# Reading a nanobody interface on septicolysin, one mutation at a time

The surface in question is a mixed patch on septicolysin (Terrabacteria group; the sequence may be one domain of the protein). A greasy helical stretch, A70, A73, F74 and V77, runs into the loop T78 to E82. Beside it lie L159 and T163 on another helix, then E164 and R165, and the strand residues E3, T5, F166 and S167. So the binder faces nonpolar ground, exposed backbone and several charges at once.

Target: MSEMTFTSASAAKFIRRLEDEKARLLTSERENATYVLAQGEEELPPEYDYEQSFAQVDEIDRKVRQVRHALHAFNAVTLIPEEGITIDEALVLMAQLNNKLRRLDMLRSNQAKRRCESGLFHGNAVIEYEYANYDVKRAAEDYRALYERIAELQLRLDLVNQTERFSVEL

The binder is a nanobody, numbered sequentially along the chain shown rather than by an antibody scheme.

Starting nanobody: QVQLVESGGGLVQAGGSLRLSCAASGFTVSEFQNYWYRQAPGKEREWVAAISSIGGRTEYADSVKGRFTISRDNAKNTVYLQMNSLKPEDTAVYYCYVFVSKHYWGQGTQVTVSA

Here is the predicted structure of the unmutated complex.
């Protein structure tokens, strides 16, 4: 048991390394848990230790669980400088702002006034216009402003994820 | 064992100043984000100030911006809160806080600002 110190970034890398090791152990187990002999063939079983295999995977699972739990607790309280919100709040906000950006992207692509196409057949002589029910230029301006805001929040979040630390006893 | 011990509270007249200290042990203050919170009677505990680990970047609650300054002395492993232009509304128990392996709080120090 030792205390390890992480940033959010290094914790993610540590977890991935553990999960990769677990995958390797499980692949070895699938390959070596059984073996085939022809009738009369001498035994030469592959190396496989049932108890050790379970113990090794259980130890990996324990470490992953502890680091993930600590990371979640850390994210719930750690403030992002100049934003005044926690990492956890910022992750939710980022998703919300990206959704808003997609809405603005659609709205800015409309024309303020556009001639509608007639029906498929040439029986309709009425000329119709489609109008935006909002200021399209304003939507384009809001899109650009939000794009810059998202970029700023992302940079500040990345900095915190690479600099602020927490500890886990493993 | 992580421990946080606040000191420097007391009674002061409005417009006065106090400096709070948070002596830390069991961790290095420059490696973690450190915070001050306060709790007035009958109110929920509220965040006051934070200082980041790298670069020592600071954040403040709107109610204290321009009047309070969070800082640290890494050689003494101590976090400070310099409180200027104190108002009666600043009356509270002030706590230092850090997240290391879990939440750690000091015992608090009383600040009372008289009119």
């Amino acid at each position: 048991m030792s205390e390890m110190t992480f940033t959010s970034a290094s914790a993610a890398k540590f977890i991935r390394r553990l999960e990769d090791e677990k995958a390797r152990l499980l692949t070895s187990e699938r390959e070596n848990a059984t073996y085939v002999l022809a009738q009369g063939e001498e035994e030469l079983p592959p190396e496989y230790d049932y108890e050790q295999s379970f113990a090794q995977v259980d130890e990996i699972d324990r470490k992953v669980r502890q680091v993930r739990h600590a990371l979640h607790a850390f994210n719930a309280v750690t403030l992002i400088p100049e934003e005044g919100i926690t990492i956890d709040e910022a992750l939710v906000l980022m998703a919300q702002l990206n959704n808003k950006l997609r809405r603005l992207d659609m709205l800015r692509s409309n024309q303020a006034k556009r001639r509608c196409e007639s029906g498929l057949f040439h029986g309709n002589a009425v000329i119709e216009y489609e109008y935006a029910n909002y200021d399209v230029k304003r939507a384009a301006e809001d899109y650009r402003a939000l794009y810059e805001r998202i970029a700023e929040l992302q940079l500040r979040l990345d900095l915190v994820n690479q600099t602020e630390r927490f500890s886990v006893e493993l | 064992q992580v421990q946080l011990v606040e000191s420097g509270g007391g009674l002061v007249q409005a417009g006065g100043s106090l400096r709070l200290s948070c002596a830390a042990s069991g961790f290095t203050v420059s490696e973690f984000q450190n915070y001050w919170y306060r709790q007035a009677p009958g109110k929920e505990r509220e965040w006051v100030a934070a200082i980041s680990s790298i670069g020592g970047r600071t954040e403040y609650a709107d109610s204290v911006k321009g009047r309070f300054t969070i800082s640290r002395d890494n050689a003494k492993n101590t976090v400070y809160l310099q409180m200027n232009s104190l108002k009666p509304e600043d009356t509270a128990v002030y706590y230092c806080y850090v997240f290391v392996s879990k939440h750690y709080w000091g015992q608090g120090t009383q600040v009372t600002v008289s009119a």

In the starting model, CDR3 puts F99 against A73, F74, V77 and F166, while V100 pairs backbone to backbone with S167. CDR1 lies over L79, V77 and R165. CDR2 covers P81, E82, T163 and E164. Each candidate below is the running best plus one mutation. Nobody has measured any of this: the structures are computed, and every statement about binding is a prediction with no laboratory affinity behind it.

## 1. F32K

F32 sits in CDR1, with its ring against the target's R165. The mutation swaps that aromatic ring for a flexible, positively charged chain.

Predicted binding is essentially unchanged, so F32 stays in the running best. In the model, K32 hydrogen-bonds to the backbone of R165. That new polar contact may roughly offset the loss of the ring, with a second positive charge near R165 bringing no visible gain.

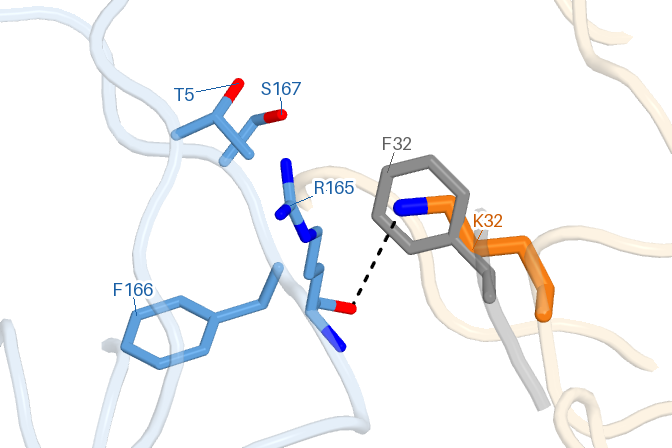
F32K in close-up, with the old side chain gray, the new one orange, and the target's T5, R165, F166 and S167 blue. Here and below, any dashes link polar atoms that lie close in one sampled model; the discussion ignores those that don't recur across predictions.

## 2. F99Y

F99, in CDR3, is the binder's main greasy contact, touching the target's A73, F74, V77 and F166. Tyrosine keeps the ring and adds a hydroxyl.

The change is computed to be neutral, and F99 is kept. Y99 holds all four contacts and adds a hydrogen bond to the backbone of A70. The likely reading is that the aromatic ring does most of the work here, and the extra polar contact buys little.

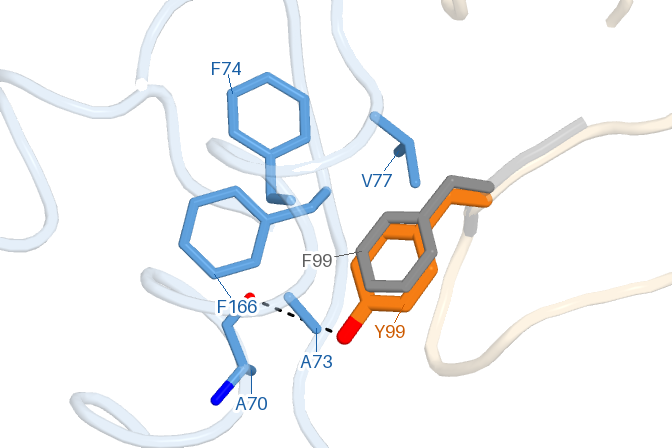
F99Y in close-up, with the target's A70, A73, F74, V77 and F166.

## 3. S53P

S53, in CDR2, hydrogen-bonds to the target's E164 twice over, once through its backbone and once through its side chain. Proline has no hydroxyl and no backbone N-H.

This one is computed to be unfavorable, and S53 remains. The modelling gives no reliable placement for the variant, so there are no new contacts to read. Proline's inability to replace the serine's polar groups is a plausible cause.

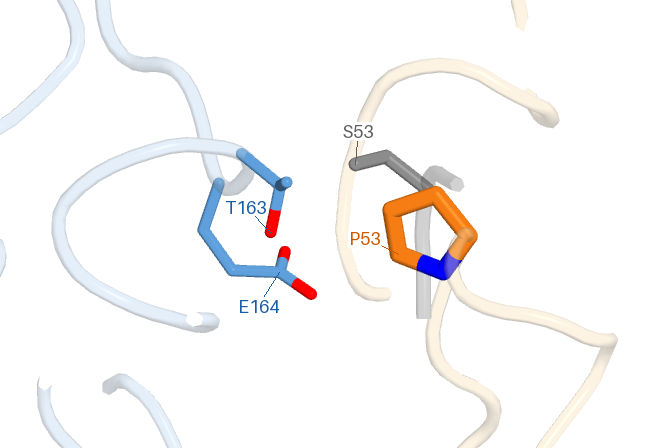
S53P in close-up, with the target's T163 and E164.

## 4. S52R

Next door in CDR2, S52 makes only slight contact with the target's P81 and E164. The mutation puts a long, positively charged side chain in place of a very small one.

Predicted binding is far weaker, and the running best does not move. Again the model settles on no dependable pose. Charge alone would seem to suit a neighbor like E164, so the sheer size of arginine is the likelier problem.

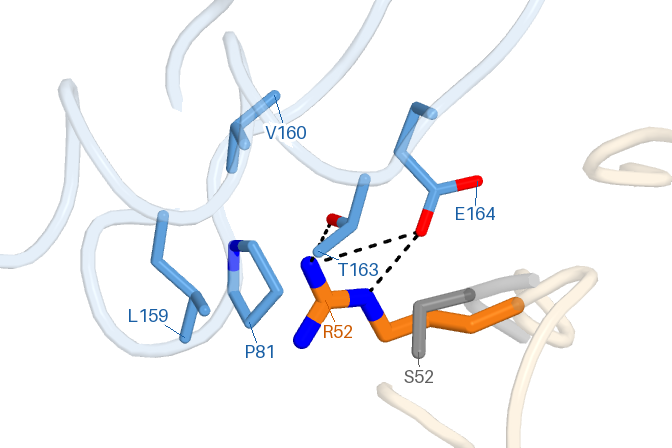
S52R in close-up, with the target's P81, L159, V160, T163 and E164.

## 5. Y97I

Y97 opens the part of CDR3 that meets the target, and in the running best it only grazes V77. Isoleucine is also greasy, but it is smaller and has no ring.

Despite that light contact, the loss in predicted binding is large; Y97 stays. No trustworthy pose comes out of the modelling. The contact with V77 is too slight to explain the drop, so tyrosine may matter more for supporting the loop than for touching the target.

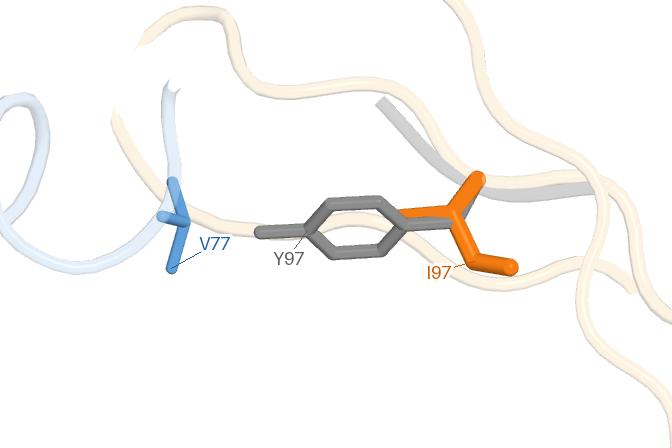
Y97I, laid onto the earlier design's pose, with the target's V77.

## 6. I54V

I54, in CDR2, rests on the target's T163. Valine is the same kind of side chain, one carbon shorter.

No real difference is predicted, and I54 is retained. V54 still rests on T163, while nearby R57 picks up L159 and E59 picks up G84. A small nonpolar residue seems to be enough at this spot, and the extra contacts bring no clear benefit.

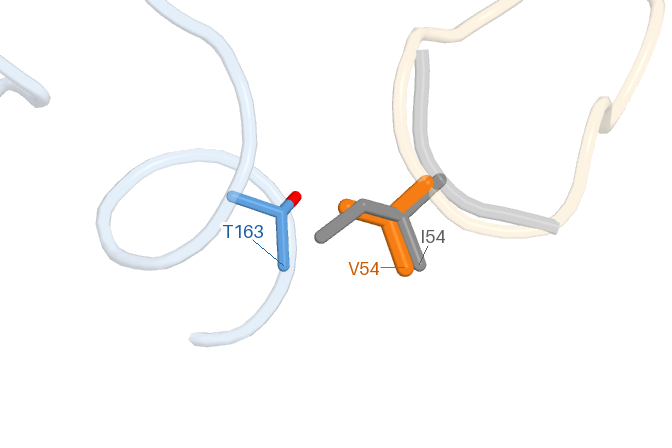
I54V in close-up, with the target's T163.

## 7. F99V

Back to F99 and its cluster of A73, F74, V77 and F166. This time the ring is removed altogether, leaving a short, branched, nonpolar side chain.

Predicted binding falls sharply, so the phenylalanine stays. The variant gets no confident placement. Valine is greasy but small, and it probably cannot fill the space that an aromatic ring fills among those four residues. The tyrosine tried earlier, which kept the ring, cost nothing.

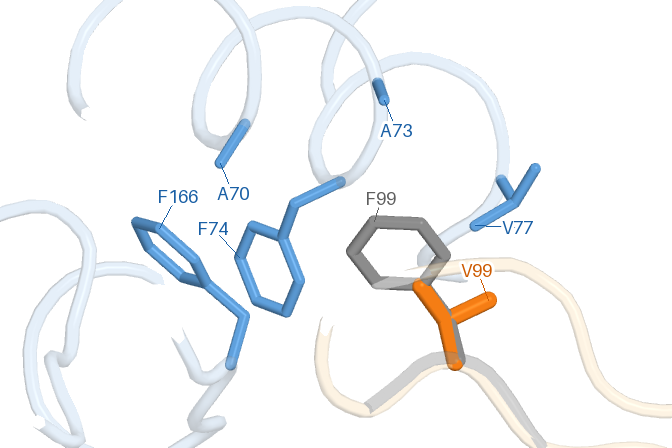
F99V, laid onto the earlier design's pose, with the target's A70, A73, F74, V77 and F166.

## 8. F32R

Position 32 again, where F32 lies against the target's R165. Arginine is positively charged like lysine, but larger, with more groups able to hydrogen-bond.

Here predicted binding is stronger, and F32R joins the running best. R32 keeps its contact with R165 and gains a hydrogen bond to S167. That bond probably outweighs having two like charges close together. Lysine, which was neutral, did not make it, so positive charge alone is not the explanation.

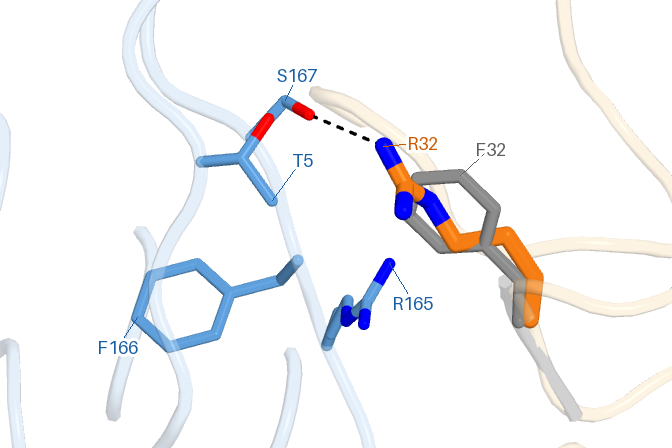
F32R in close-up, with the target's T5, R165, F166 and S167.

## 9. E59M

E59, in CDR2, hydrogen-bonds to the backbone of the target's E82. Methionine gives up both the charge and that bond for a flexible, nonpolar chain.

The swap is computed to be favorable, and E59M is carried forward alongside F32R. M59 now lies against L79 and P81. A greasy side chain suits those two neighbors, and removing a negative charge from beside the acidic E82 and E83 may help as well.

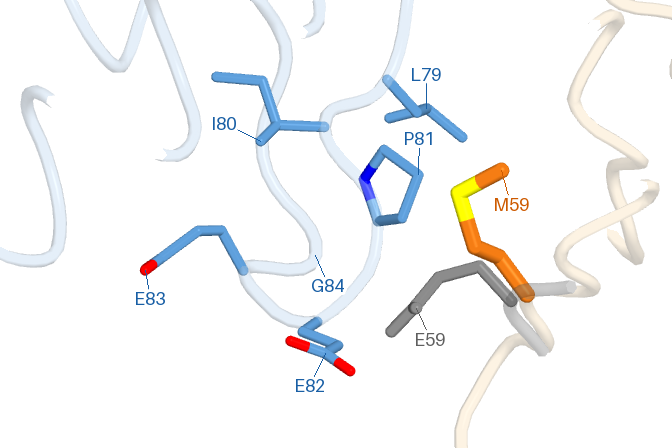
E59M in close-up, with the target's L79, I80, P81, E82, E83 and G84.

## 10. Q33A

Q33, in CDR1, uses its side chain to hydrogen-bond to the backbone of the target's L79 and to cover that residue. Alanine cuts the side chain back to a stub.

Predicted binding is weaker, and Q33 is kept. A33 has only slight contact with E164, and neighboring Y35 shifts its hydrogen bond from the backbone of V77 to that of L79. The probable cost is the glutamine's own polar contact, which the shift does not fully make good.

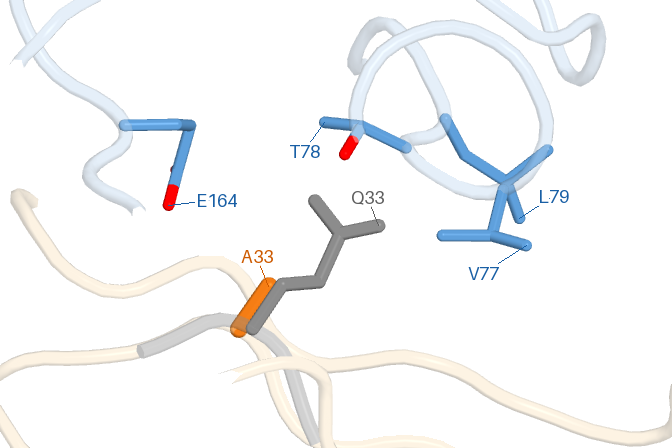
Q33A in close-up, with the target's V77, T78, L79 and E164.

## 11. Y35D

Y35, also in CDR1, hydrogen-bonds to the backbone of the target's V77 and lies against L79. Aspartate is short and negatively charged.

The result is computed to be unfavorable, so Y35 survives. D35 hardly reaches L79, and the bond to V77 is gone. A short, charged side chain is likely a poor substitute for one long enough to do both jobs.

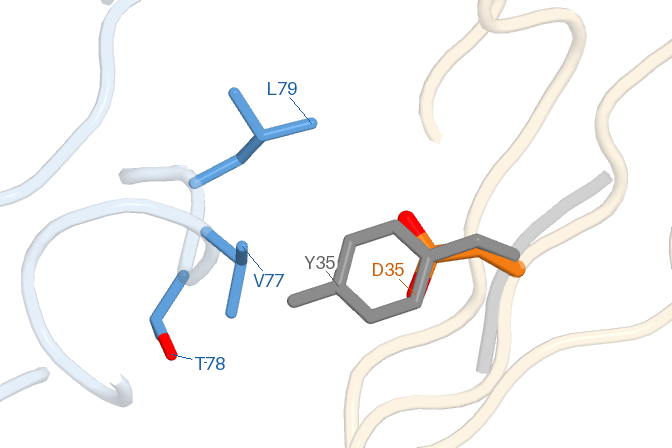
Y35D in close-up, with the target's V77, T78 and L79.

## 12. R57N

R57, in CDR2, covers the target's P81 and forms a salt bridge with E82. Asparagine is polar but shorter, and it carries no charge.

Predicted binding holds level, and R57 is retained. N57 still touches P81 but has lost the salt bridge. An attraction at the edge of an interface can be worth little if water competes for the charges, which may be the case here.

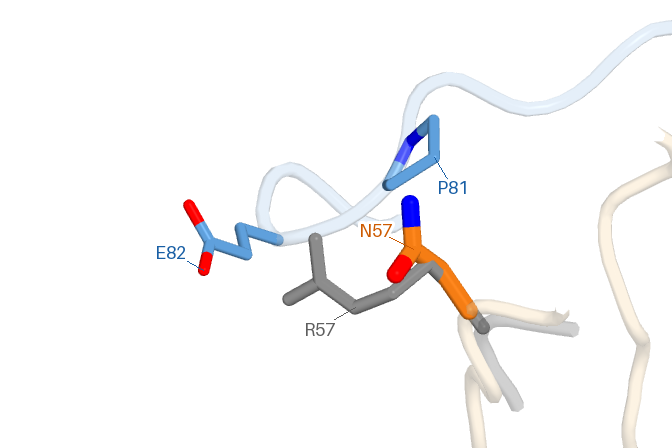
R57N in close-up, with the target's P81 and E82.

## 13. H103S

H103 lies late in CDR3 and has only light contact with the target's A73 and V77. Serine is smaller and has no ring.

The prediction barely registers the change; H103 stays. S103 has no lasting contact with the target, while Q33 gains a hydrogen bond to E164. The histidine was probably contributing little to begin with.

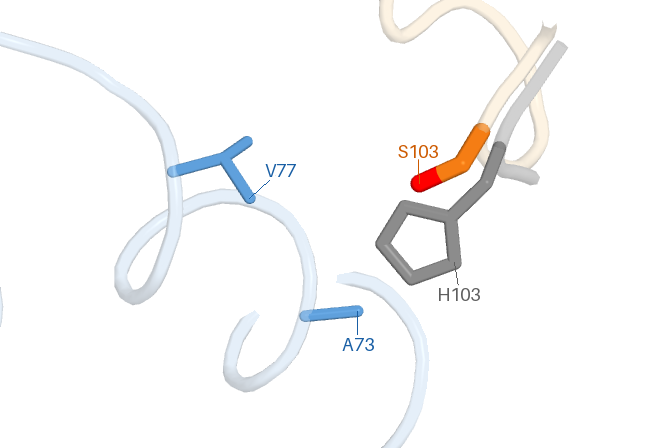
H103S in close-up, with the target's A73 and V77.

## 14. Y35K

Y35 still bonds to the backbone of the target's V77 and covers L79. Lysine trades the ring for a long, flexible chain with a positive charge.

Predicted binding is stronger, and Y35K joins F32R and E59M in the running best. K35 keeps both of the tyrosine's contacts, and Q33 now also touches T78. Lysine's length explains why nothing is lost, unlike with aspartate, but the contacts do not fully explain the gain.

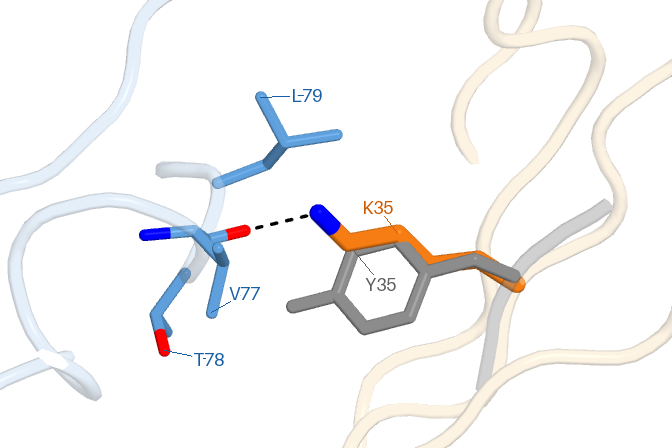
Y35K in close-up, with the target's V77, T78 and L79.

## 15. Y97F

In the current running best, Y97 rests more firmly on the target's V77. Phenylalanine keeps the ring and drops only the hydroxyl.

Predicted binding is on a par with the running best, which keeps its tyrosine. F97 holds V77, while E31 gains contact with R165 and H103 with V77. The hydroxyl looks dispensable; with isoleucine having done so badly, the ring appears to be what counts.

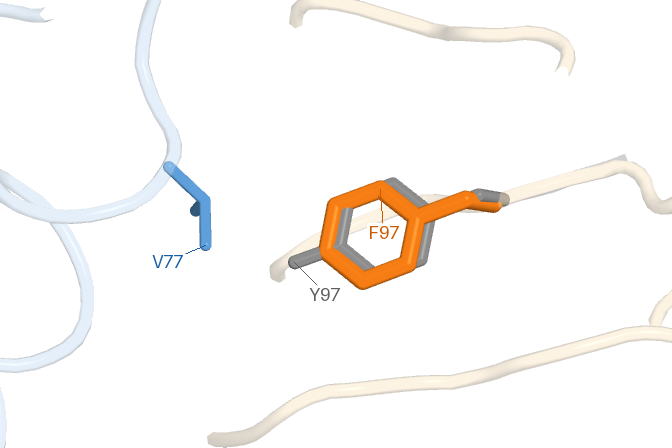
Y97F in close-up, with the target's V77.

## 16. V100P

V100, in CDR3, pairs with the target's S167 through a hydrogen bond between the two backbones. Proline lacks the backbone N-H and stiffens the chain.

The predicted loss is severe, and V100 remains. The model offers no dependable pose. Proline probably disturbs this backbone pairing or the loop shape behind it, though without a pose the two cannot be separated.

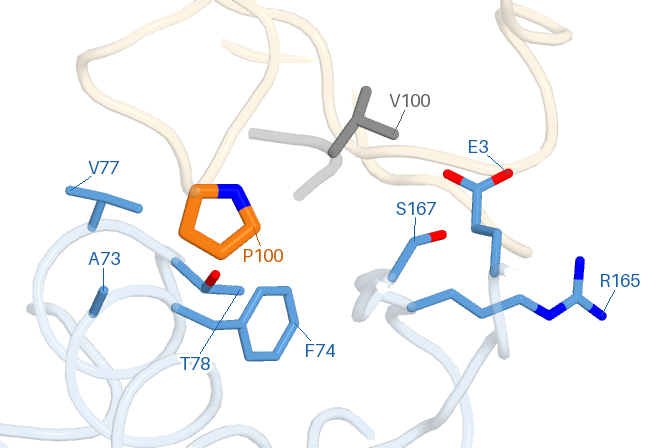
V100P, laid onto the earlier design's pose, with the target's E3, A73, F74, V77, T78, R165 and S167.

## 17. S52T

S52 still makes only slight contact with the target's P81 and E164. Threonine adds a single methyl group and keeps the hydroxyl.

Little changes in predicted binding, and S52 is kept. T52 rests on P81 and Q33 gains a hydrogen bond to E164, yet neither shows up as a benefit. A modest increase in size seems to be tolerated where arginine was not.

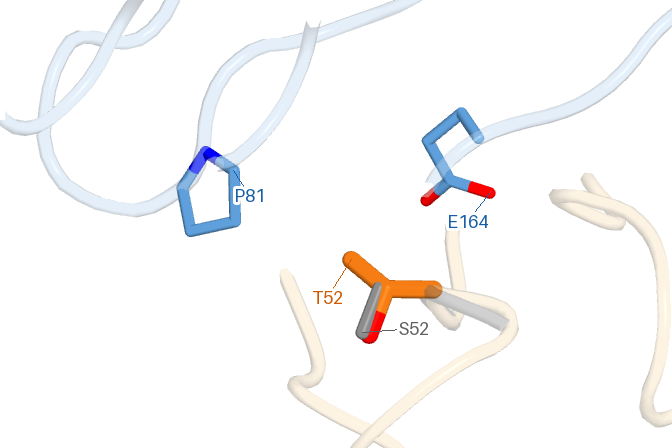
S52T in close-up, with the target's P81 and E164.

## 18. R57Y

R57 covers the target's P81 and pairs with E82. Tyrosine offers a broad aromatic ring in place of the charge.

The two designs come out about equal, so R57 stays. Y57 lies against P81 without the salt bridge, much as asparagine did. Contact with the proline is the feature all three residues share, and it may be most of what this position supplies.

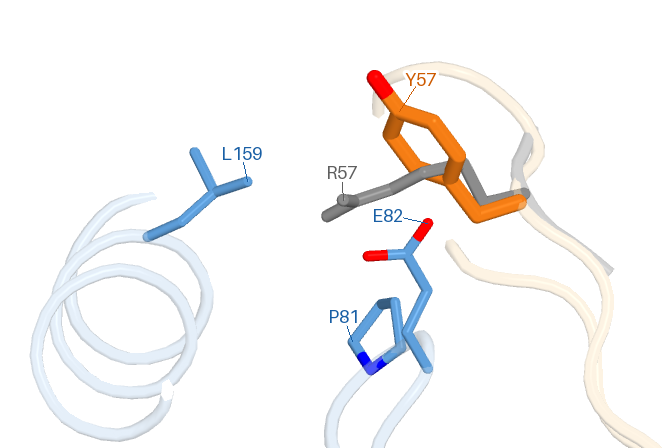
R57Y in close-up, with the target's P81, E82 and L159.

## The design that comes out on top

The overall best carries F32R, E59M and Y35K, and its predicted binding is far stronger than the starting nanobody's.

Final nanobody: QVQLVESGGGLVQAGGSLRLSCAASGFTVSERQNKWYRQAPGKEREWVAAISSIGGRTMYADSVKGRFTISRDNAKNTVYLQMNSLKPEDTAVYYCYVFVSKHYWGQGTQVTVSA

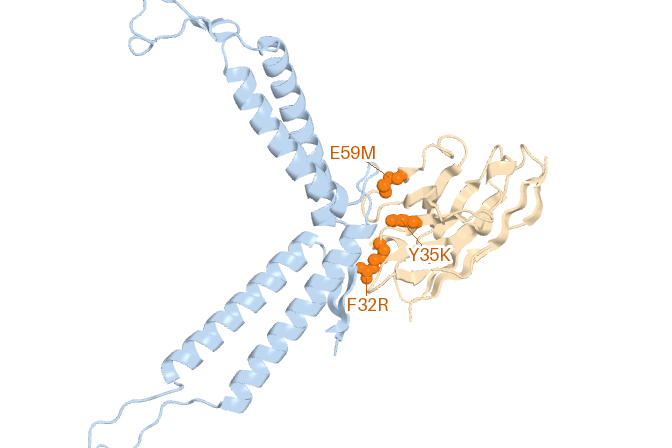
The whole final complex, target pale blue and binder pale orange, with the side chains that differ from the start as orange spheres.

## What this target wants from a binder

The predictions favor an aromatic residue at 99, set among A73, F74, V77 and F166, and another at 97 near V77. Small aliphatic replacements do badly at both. They also favor leaving the backbone at 100 free to pair with S167, and a serine at 53 to meet E164; proline is the residue to avoid at either position.

In CDR1, glutamine at 33 is preferred over alanine for its reach to L79. Position 35 wants a long side chain that can bond to V77's backbone and cover L79, with lysine ahead of tyrosine and aspartate a poor choice. At 32, arginine, with its bond to S167, does better than phenylalanine or lysine.

In CDR2, methionine at 59 suits L79 and P81 better than glutamate does. Position 52 should stay small. Positions 54 and 57 are forgiving of the changes tried, as is 103 in CDR3, so the salt bridge to E82 looks optional. These are lessons from models, and only a binding experiment can show whether they hold.